# Tuning a minibinder against a winged helix regulator

The starting design is an 81-residue minibinder, two helices joined by a loop, that lies along a mostly helical face of a bacterial winged helix-turn-helix transcriptional regulator. All the structures and binding outcomes here come from computation, and none has been measured.

Target sequence: MGAVARVDRVFDALGDPGRRALVATVAARGSATATELAAELPVTRQAVAKQLGVLMDAGLLQPTRVGRETRYRVTPEPFDDAAAWLVEMGARWDERLAALGRSLTRARASTSSVGVLQHRRTRGKPARPDDGAASGA

Starting binder: SRIIRELERFEREALRSRARFQVALENALRALREARRHPGSGEAMSDVTPRLGEFGEAGARLEALEPALHRHIRDLDEEAS

Predicted starting complex, target first:
Amino acid sequence: MGAVARVDRVFDALGDPGRRALVATVAARGSATATELAAELPVTRQAVAKQLGVLMDAGLLQPTRVGRETRYRVTPEPFDDAAAWLVEMGARWDERLAALGRSLTRARASTSSVGVLQHRRTRGKPARPDDGAASGA
Amino acid sequence: SRIIRELERFEREALRSRARFQVALENALRALREARRHPGSGEAMSDVTPRLGEFGEAGARLEALEPALHRHIRDLDEEAS
Repeated sequence: MGAVARVDRVFDALGDPGRRALVATVAARGSATATELAAELPVTRQAVAKQLGVLMDAGLLQPTRVGRETRYRVTPEPFDDAAAWLVEMGARWDERLAALGRSLTRARASTSSVGVLQHRRTRGKPARPDDGAASGA
Repeated sequence: SRIIRELERFEREALRSRARFQVALENALRALREARRHPGSGEAMSDVTPRLGEFGEAGARLEALEPALHRHIRDLDEEAS
């Protein structure tokens, strides 16, 4: 499963306040069983079981057998993947905004030089709004 | 020119949206670091998911600017050519 698909699952799983509370409770205890979670949270045992399934499918919880019990523990790696994705998204937008800034700078420079170069083509202001000519002036 | 002024206004709007996204990103990263540093702290973990939610909203607003960004760059290149 690709990192993008896993990050989507993390965001989907954590979109529900009950699932966020459940994850927080498991983290606070270090591990928990479904019974312990149902005793601590204002949810039914059936709701806990369903939400544990969603969280496991997202990779946010890892089950471990201890005797006859299944204990759940928070798996930190999907949170790290989400963080990396957040940083990457920001970096992509930084590049887009830098490109916009460069285009705008070239357009301003071409506008500043238009009087010198454009007069050879009398009618058309866009004939030579050259993005490089202004730096030579 | 009107195209350059419109693009300057769009750039300011996009930079503001990116700045709000950066705040949301930093809050989410801080929450994730605290949750990892303190795995027994329910308070630290319970802070993670609202921050990811805030990031998702800020990211969606920023991504909504993408079609206009592409159009504006195209318009600017055509004017400069």

Near its loop, the binder gathers L32, M45 and V48 around target F79. Farther along, its helices cover a hydrophobic stripe formed by target W93, L97, L100 and L104. Salt bridges join binder E8, R18, R36 and E66 to target R108, D94, D80 and R96, respectively.

Each round alters the baseline, the best design so far, and is compared with it. Swaps always name binder residues.

## Round 1: S41->L

Binder S41 sits in the loop and only grazes target A27. Leucine here is computed to be unfavorable, so serine stays.

The leucine reaches target A27, V74 and F79, but the pose shifts, taking binder M45 off target A27 and binder V48 off target F79. It may be competing for a surface its neighbors already cover.

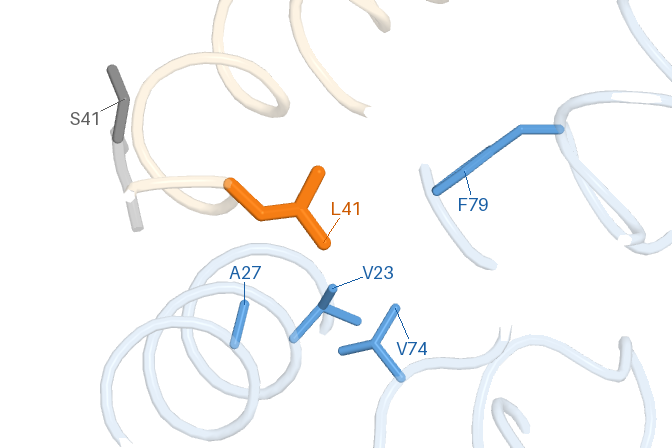
S41->L near target V23, A27, V74 and F79, with the old binder laid onto the new pose, the old side chain gray, the new one orange and target residues blue. Only one of the repeated predictions is pictured each time, with dashes for its possible hydrogen bonds; only those that persist from model to model count as bonds in the text.

## Round 2: R18->Y/F21->K

In helix 1, binder R18 pairs with target D94, hydrogen-bonds to the G90 backbone and touches L97, while binder F21 rests against target M89 and G90. The double swap is predicted to impair binding severely and is dropped.

No reliable pose emerges. Losing both a salt bridge and an aromatic contact is a plausible cause, but the swaps cannot be judged separately.

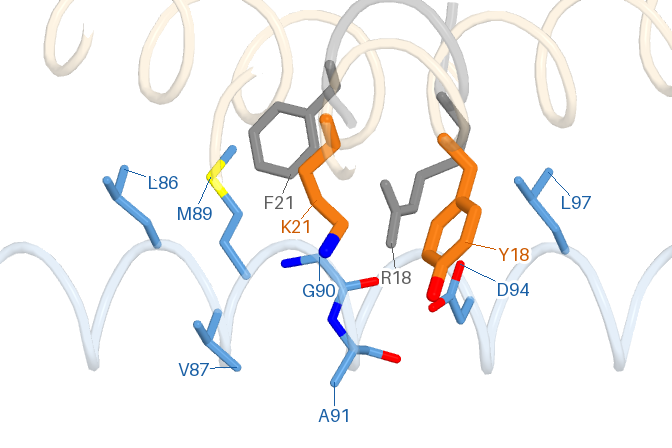
R18->Y/F21->K laid onto the earlier pose, near target M89, G90, D94 and L97.

## Round 3: G40->I

Loop residue G40 of the binder brushes target A27. The calculation is essentially indifferent to isoleucine, and the baseline stands.

The new side chain finds no lasting partner. Elsewhere, binder E63 gains a hydrogen bond to target W93 while binder L76 leaves target A107, changes that may offset each other.

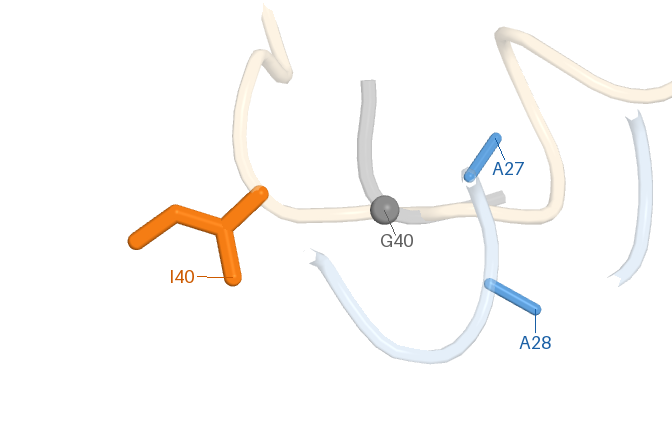
G40->I beside target A27 and A28.

## Round 4: P39->E

Binder P39, also in the loop, has no consistent contact with the target. Glutamate is expected to make little difference and is not kept.

It too stays unengaged, which probably explains the result. The hydrogen bond from binder E63 to target W93 appears again, without evident benefit.

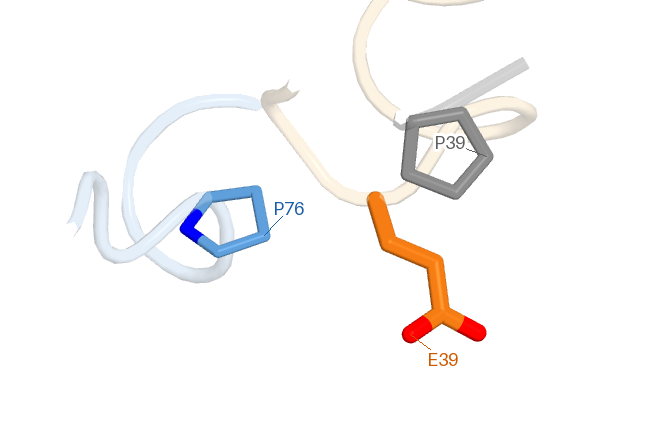
P39->E and target P76, with the old binder laid onto the new pose.

## Round 5: A14->S

Binder A14, in helix 1, makes glancing contact with target L97. Serine is favored by the calculation and enters the baseline.

Its own contact is just as faint, but the pose shifts. Binder L29, L32 and A35 pick up target L86, A82 and F79, respectively, while binder L25, M45 and V48 give up contacts. The benefit may lie in this reseating, since nothing at the serine explains it.

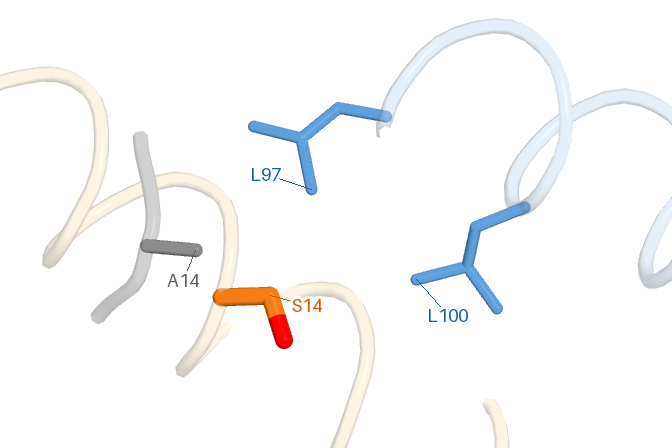
A14->S near target L97 and L100.

## Round 6: R36->F

Late in helix 1, binder R36 lies against target P76 and F79 and forms a salt bridge with D80. Phenylalanine is expected to hurt, so arginine remains.

In a shifted pose, the ring meets target V23 and V74, and binder L29 loses target L86 and V87. Those new hydrophobic contacts apparently cannot replace the charge pair.

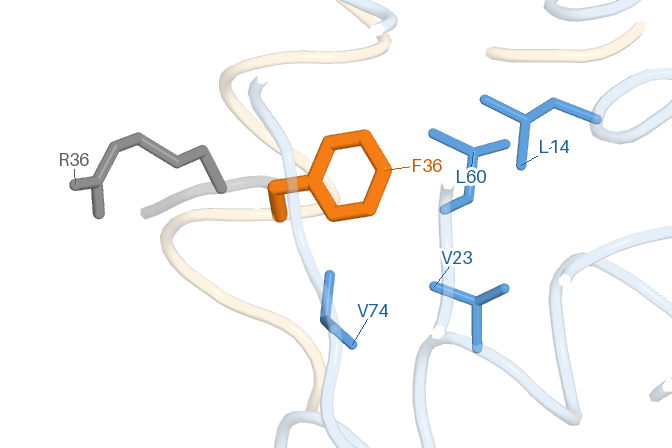
R36->F with target L14, V23, L60 and V74, the old binder overlaid on the new pose.

## Round 7: L29->V

From helix 1, binder L29 spans target A83, L86 and V87. Shortening it to valine is disfavored by the calculation, and the swap is set aside.

Valine reaches only target A83, and binder T49, L52 and F55 also lose contacts. The likely problem is reach, though valine's branching near the backbone also suits helices less well.

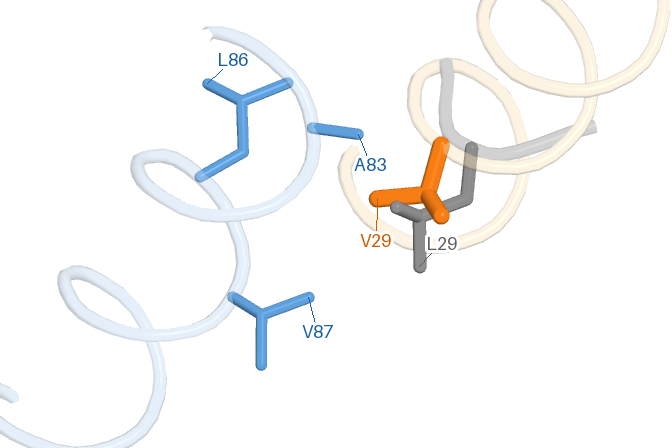
L29->V with target A83, L86 and V87, the old binder overlaid on the new pose.

## Round 8: F21->Y

In the current baseline, binder F21 just skims target G90. Tyrosine is predicted to impair binding, leaving phenylalanine in place.

The tyrosine hydrogen-bonds to the backbone of target L86 and contacts M89 and G90. However, the binder moves, pulling its L29 off target L86 and its L32 off target A82 and A83. Accommodating the hydroxyl may cost more elsewhere than it earns locally.

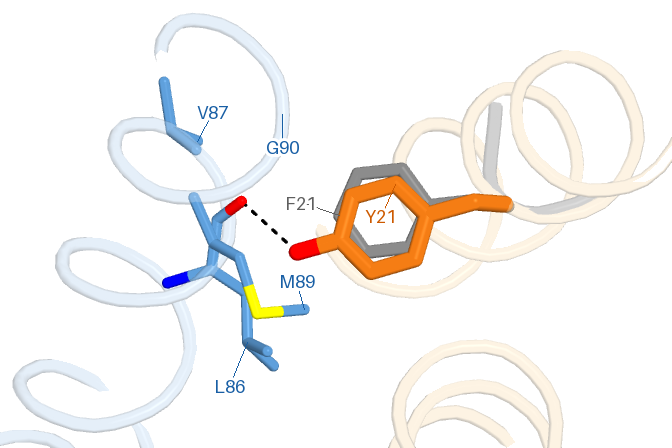
F21->Y with target L86, M89 and G90, the old binder overlaid on the new pose.

## Round 9: L32->E

Binder L32, in helix 1, nestles against target F79, A82 and A83. Glutamate is computed to be unfavorable and is discarded.

The pose shifts, and the new residue still meets target F79 but sits close to target D80. Repulsion between the acids, along with poorer cover of a nonpolar patch, is the likely penalty.

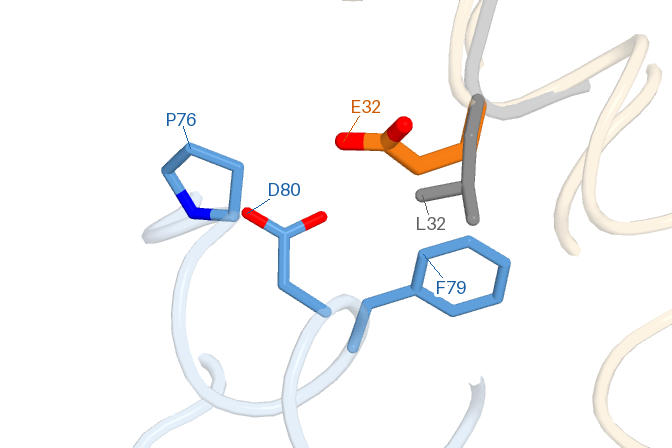
L32->E with target P76, F79 and D80, the old binder overlaid on the new pose.

## Round 10: P50->T

Binder P50 lies within helix 2 and has no stable partner on the target. Threonine is predicted to improve binding and is carried forward.

It touches target R20 only lightly. As the pose adjusts, binder F21, L25 and M45 gain target L86, V87 and A27, respectively, while binder L29 leaves target A83 and L86. Proline interrupts a helix's backbone hydrogen bonds, so removing it may let the helix seat better.

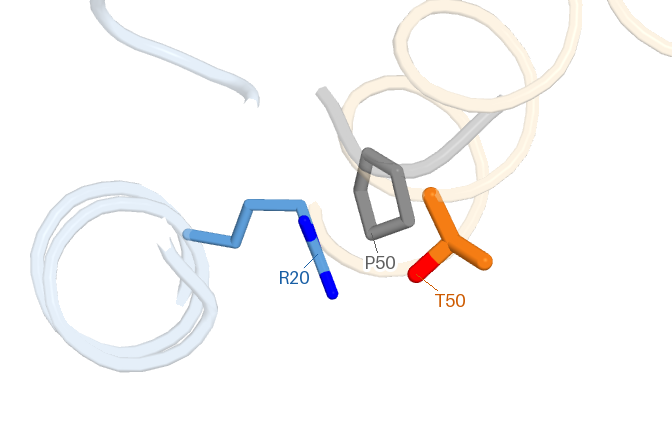
P50->T beside target R20, with the old binder laid onto the new pose.

## Round 11: R36->M

Binder R36 still holds its salt bridge to target D80. Methionine is strongly disfavored by the calculation, so the baseline holds.

The methionine settles against target V74 as the pose moves, and binder L25 and M45 lose their recently regained contacts. Both uncharged replacements displace the binder, suggesting that the bridge helps position this end.

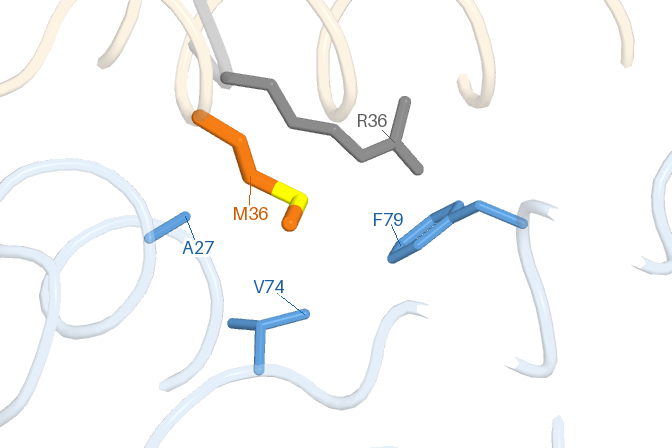
R36->M with target A27, V74 and F79, the old binder overlaid on the new pose.

## Round 12: E8->R/L32->Y

Early in helix 1, binder E8 touches target L104 and pairs with R108, while binder L32 contacts target F79. Together the swaps are expected to hurt badly, and neither is kept.

In the shifted pose, binder R8 faces the like charge of target R108. Binder Y32 retains target F79 and hydrogen-bonds to D80. The charge reversal is a natural suspect, but the bulkier tyrosine could also contribute.

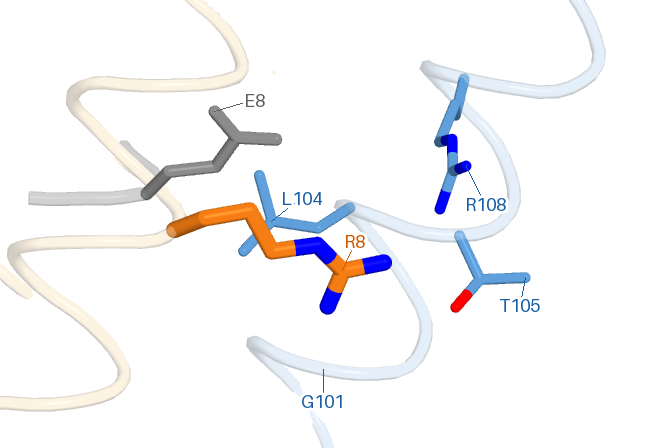
E8->R near target G101, L104, T105 and R108.

## Round 13: S46->L

Near the start of helix 2, binder S46 scarcely reaches target A24. Leucine is computed to be favorable and joins the baseline.

It lies against target A24 and R20 without disturbing other contacts. Arginine has a nonpolar stem beneath its charged tip, and leucine probably benefits from covering that stem and the nearby alanine.

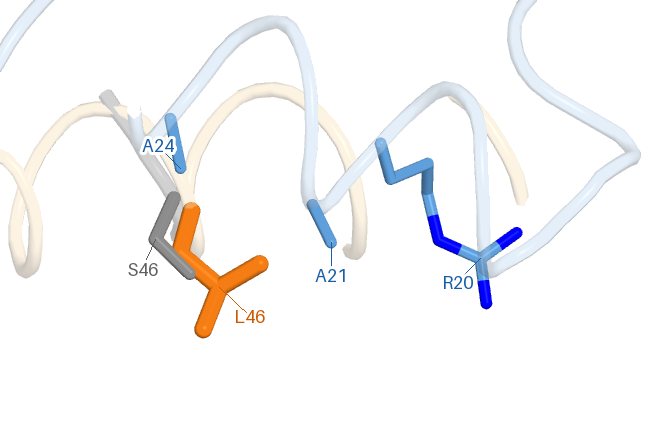
S46->L beside target R20, A21 and A24.

## Round 14: I4->Q

Binder I4, near the beginning of helix 1, leans on target A107. Glutamine is predicted to impair binding sharply and is rejected.

It only grazes target T111 and S112. The helix appears to slide, with binder F10 moving from target L100 to L104 and binder L15 losing target L97. A hydrophobic residue here may keep the helices aligned.

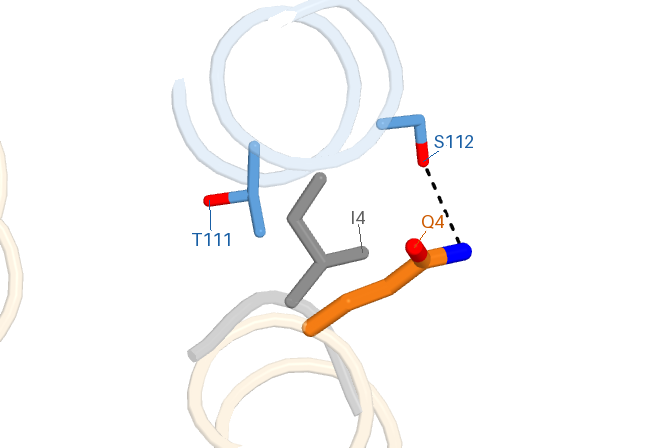
I4->Q with target T111 and S112, the old binder overlaid on the new pose.

## Round 15: E11->M/L76->W

Binder E11 lies across target L100 and L104, and binder L76, late in helix 2, meets target S103. The pair is computed to be roughly neutral, so the baseline is unchanged.

The methionine contacts target L97 and L100, and the tryptophan target A107. Binder L15 and F21 lose target L97 and M89, respectively. The swaps seem to redistribute packing without improving it.

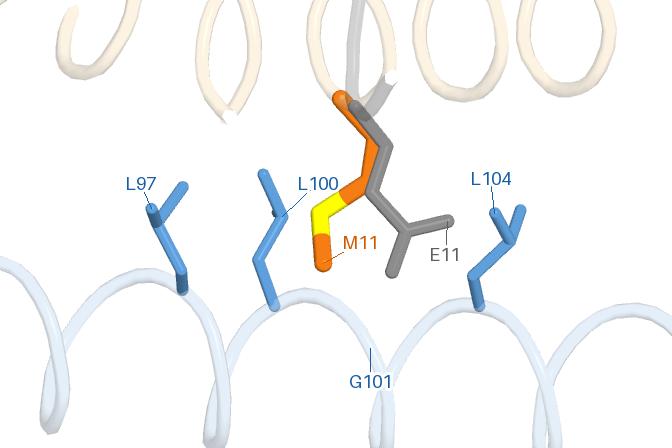
E11->M among target L97, L100, G101 and L104.

## Round 16: L7->A/V48->L

Binder L7 in helix 1 touches target L104, and binder V48 in helix 2 touches target F79. This combination is expected to help, and both swaps are kept.

Each new residue retains the same partner, while binder I73, D77 and A80 gain contacts with target A99, S103 and R106, respectively. Alanine might let the helix ends settle closer, and leucine might fit the aromatic ring better, but neither effect is isolated.

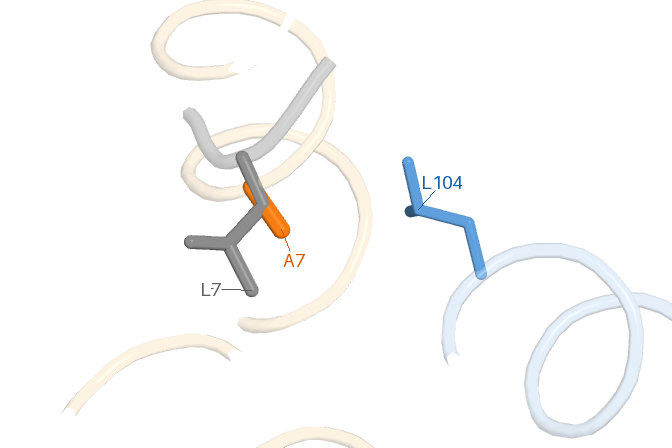
L7->A beside target L104.

## Round 17: F55->A

Binder F55, in helix 2, rests its ring on target L86. Trimming it to alanine is favored by the calculation, giving a new baseline.

The alanine hardly reaches target L86, but binder L25 now contacts that residue. The ring may have been crowding the interface, and alanine is also a good helix former.

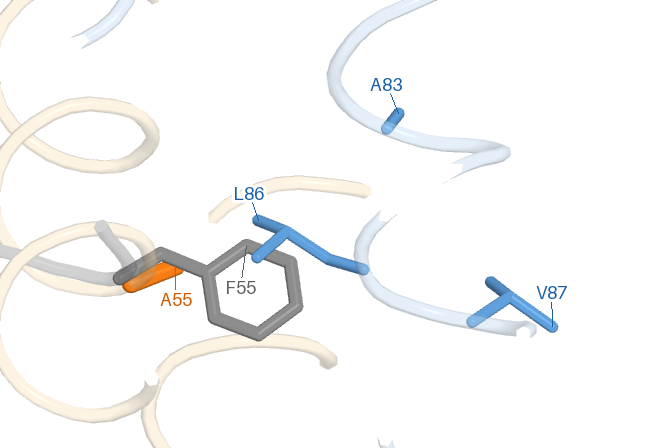
F55->A near target A83, L86 and V87.

## Round 18: L65->R

Binder L65 sits in helix 2 against target W93. Arginine is predicted to leave binding about the same and is not adopted.

It keeps the contact, probably because its long stem can lie along the tryptophan ring much as leucine does.

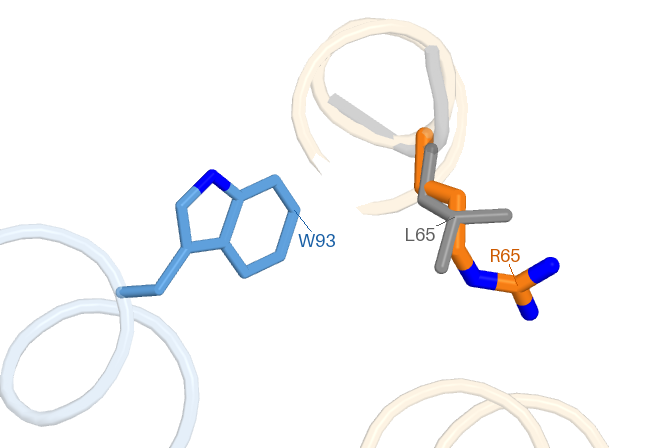
L65->R beside target W93.

## What this target wants from a binder

The best design carries L7->A/A14->S/S46->L/V48->L/P50->T/F55->A. It is predicted to bind far better than the start, with a confidently modelled interface.

Final binder: SRIIREAERFERESLRSRARFQVALENALRALREARRHPGSGEAMLDLTTRLGEAGEAGARLEALEPALHRHIRDLDEEAS

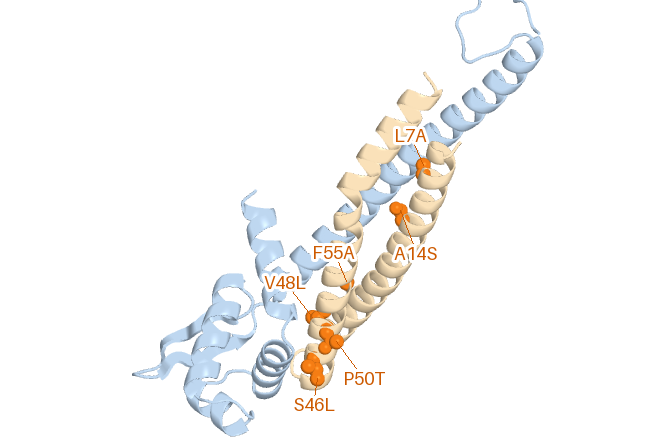
The final complex, with the target pale blue, the binder pale orange and side chains that differ from the start as orange spheres.

The predictions favor hydrophobic contact along the whole site. Binder M45, L48 and L52 surround target F79, and binder L46 covers target R20 and A24. In the middle, binder F21 and L25 meet target L86. Beyond them, binder L62 and L65 meet target W93, binder F10, L69 and I73 cover target L100, and binder I4 sits against target A107.

They also favor complementary charges. The clearest case is binder R36 opposite target D80. Binder E8 with target R108 and binder R18 with target D94 look worth preserving, though each is changed only in a double swap.

Size preferences depend on position. The calculation prefers serine at binder position 14, alanine at 55, and alanine at 7 together with leucine at 48. At 50 it prefers threonine, which hydrogen-bonds to target R20 in the final model, over proline. The swaps tried at binder positions 39, 40 and 65 matter little.

The predictions argue against glutamine at binder position 4, tyrosine at 21, valine at 29, an acid at 32, hydrophobic replacements at 36 and leucine at 41. Several of these make new contacts while displacing others, so a side chain is best judged by how the whole binder is predicted to sit.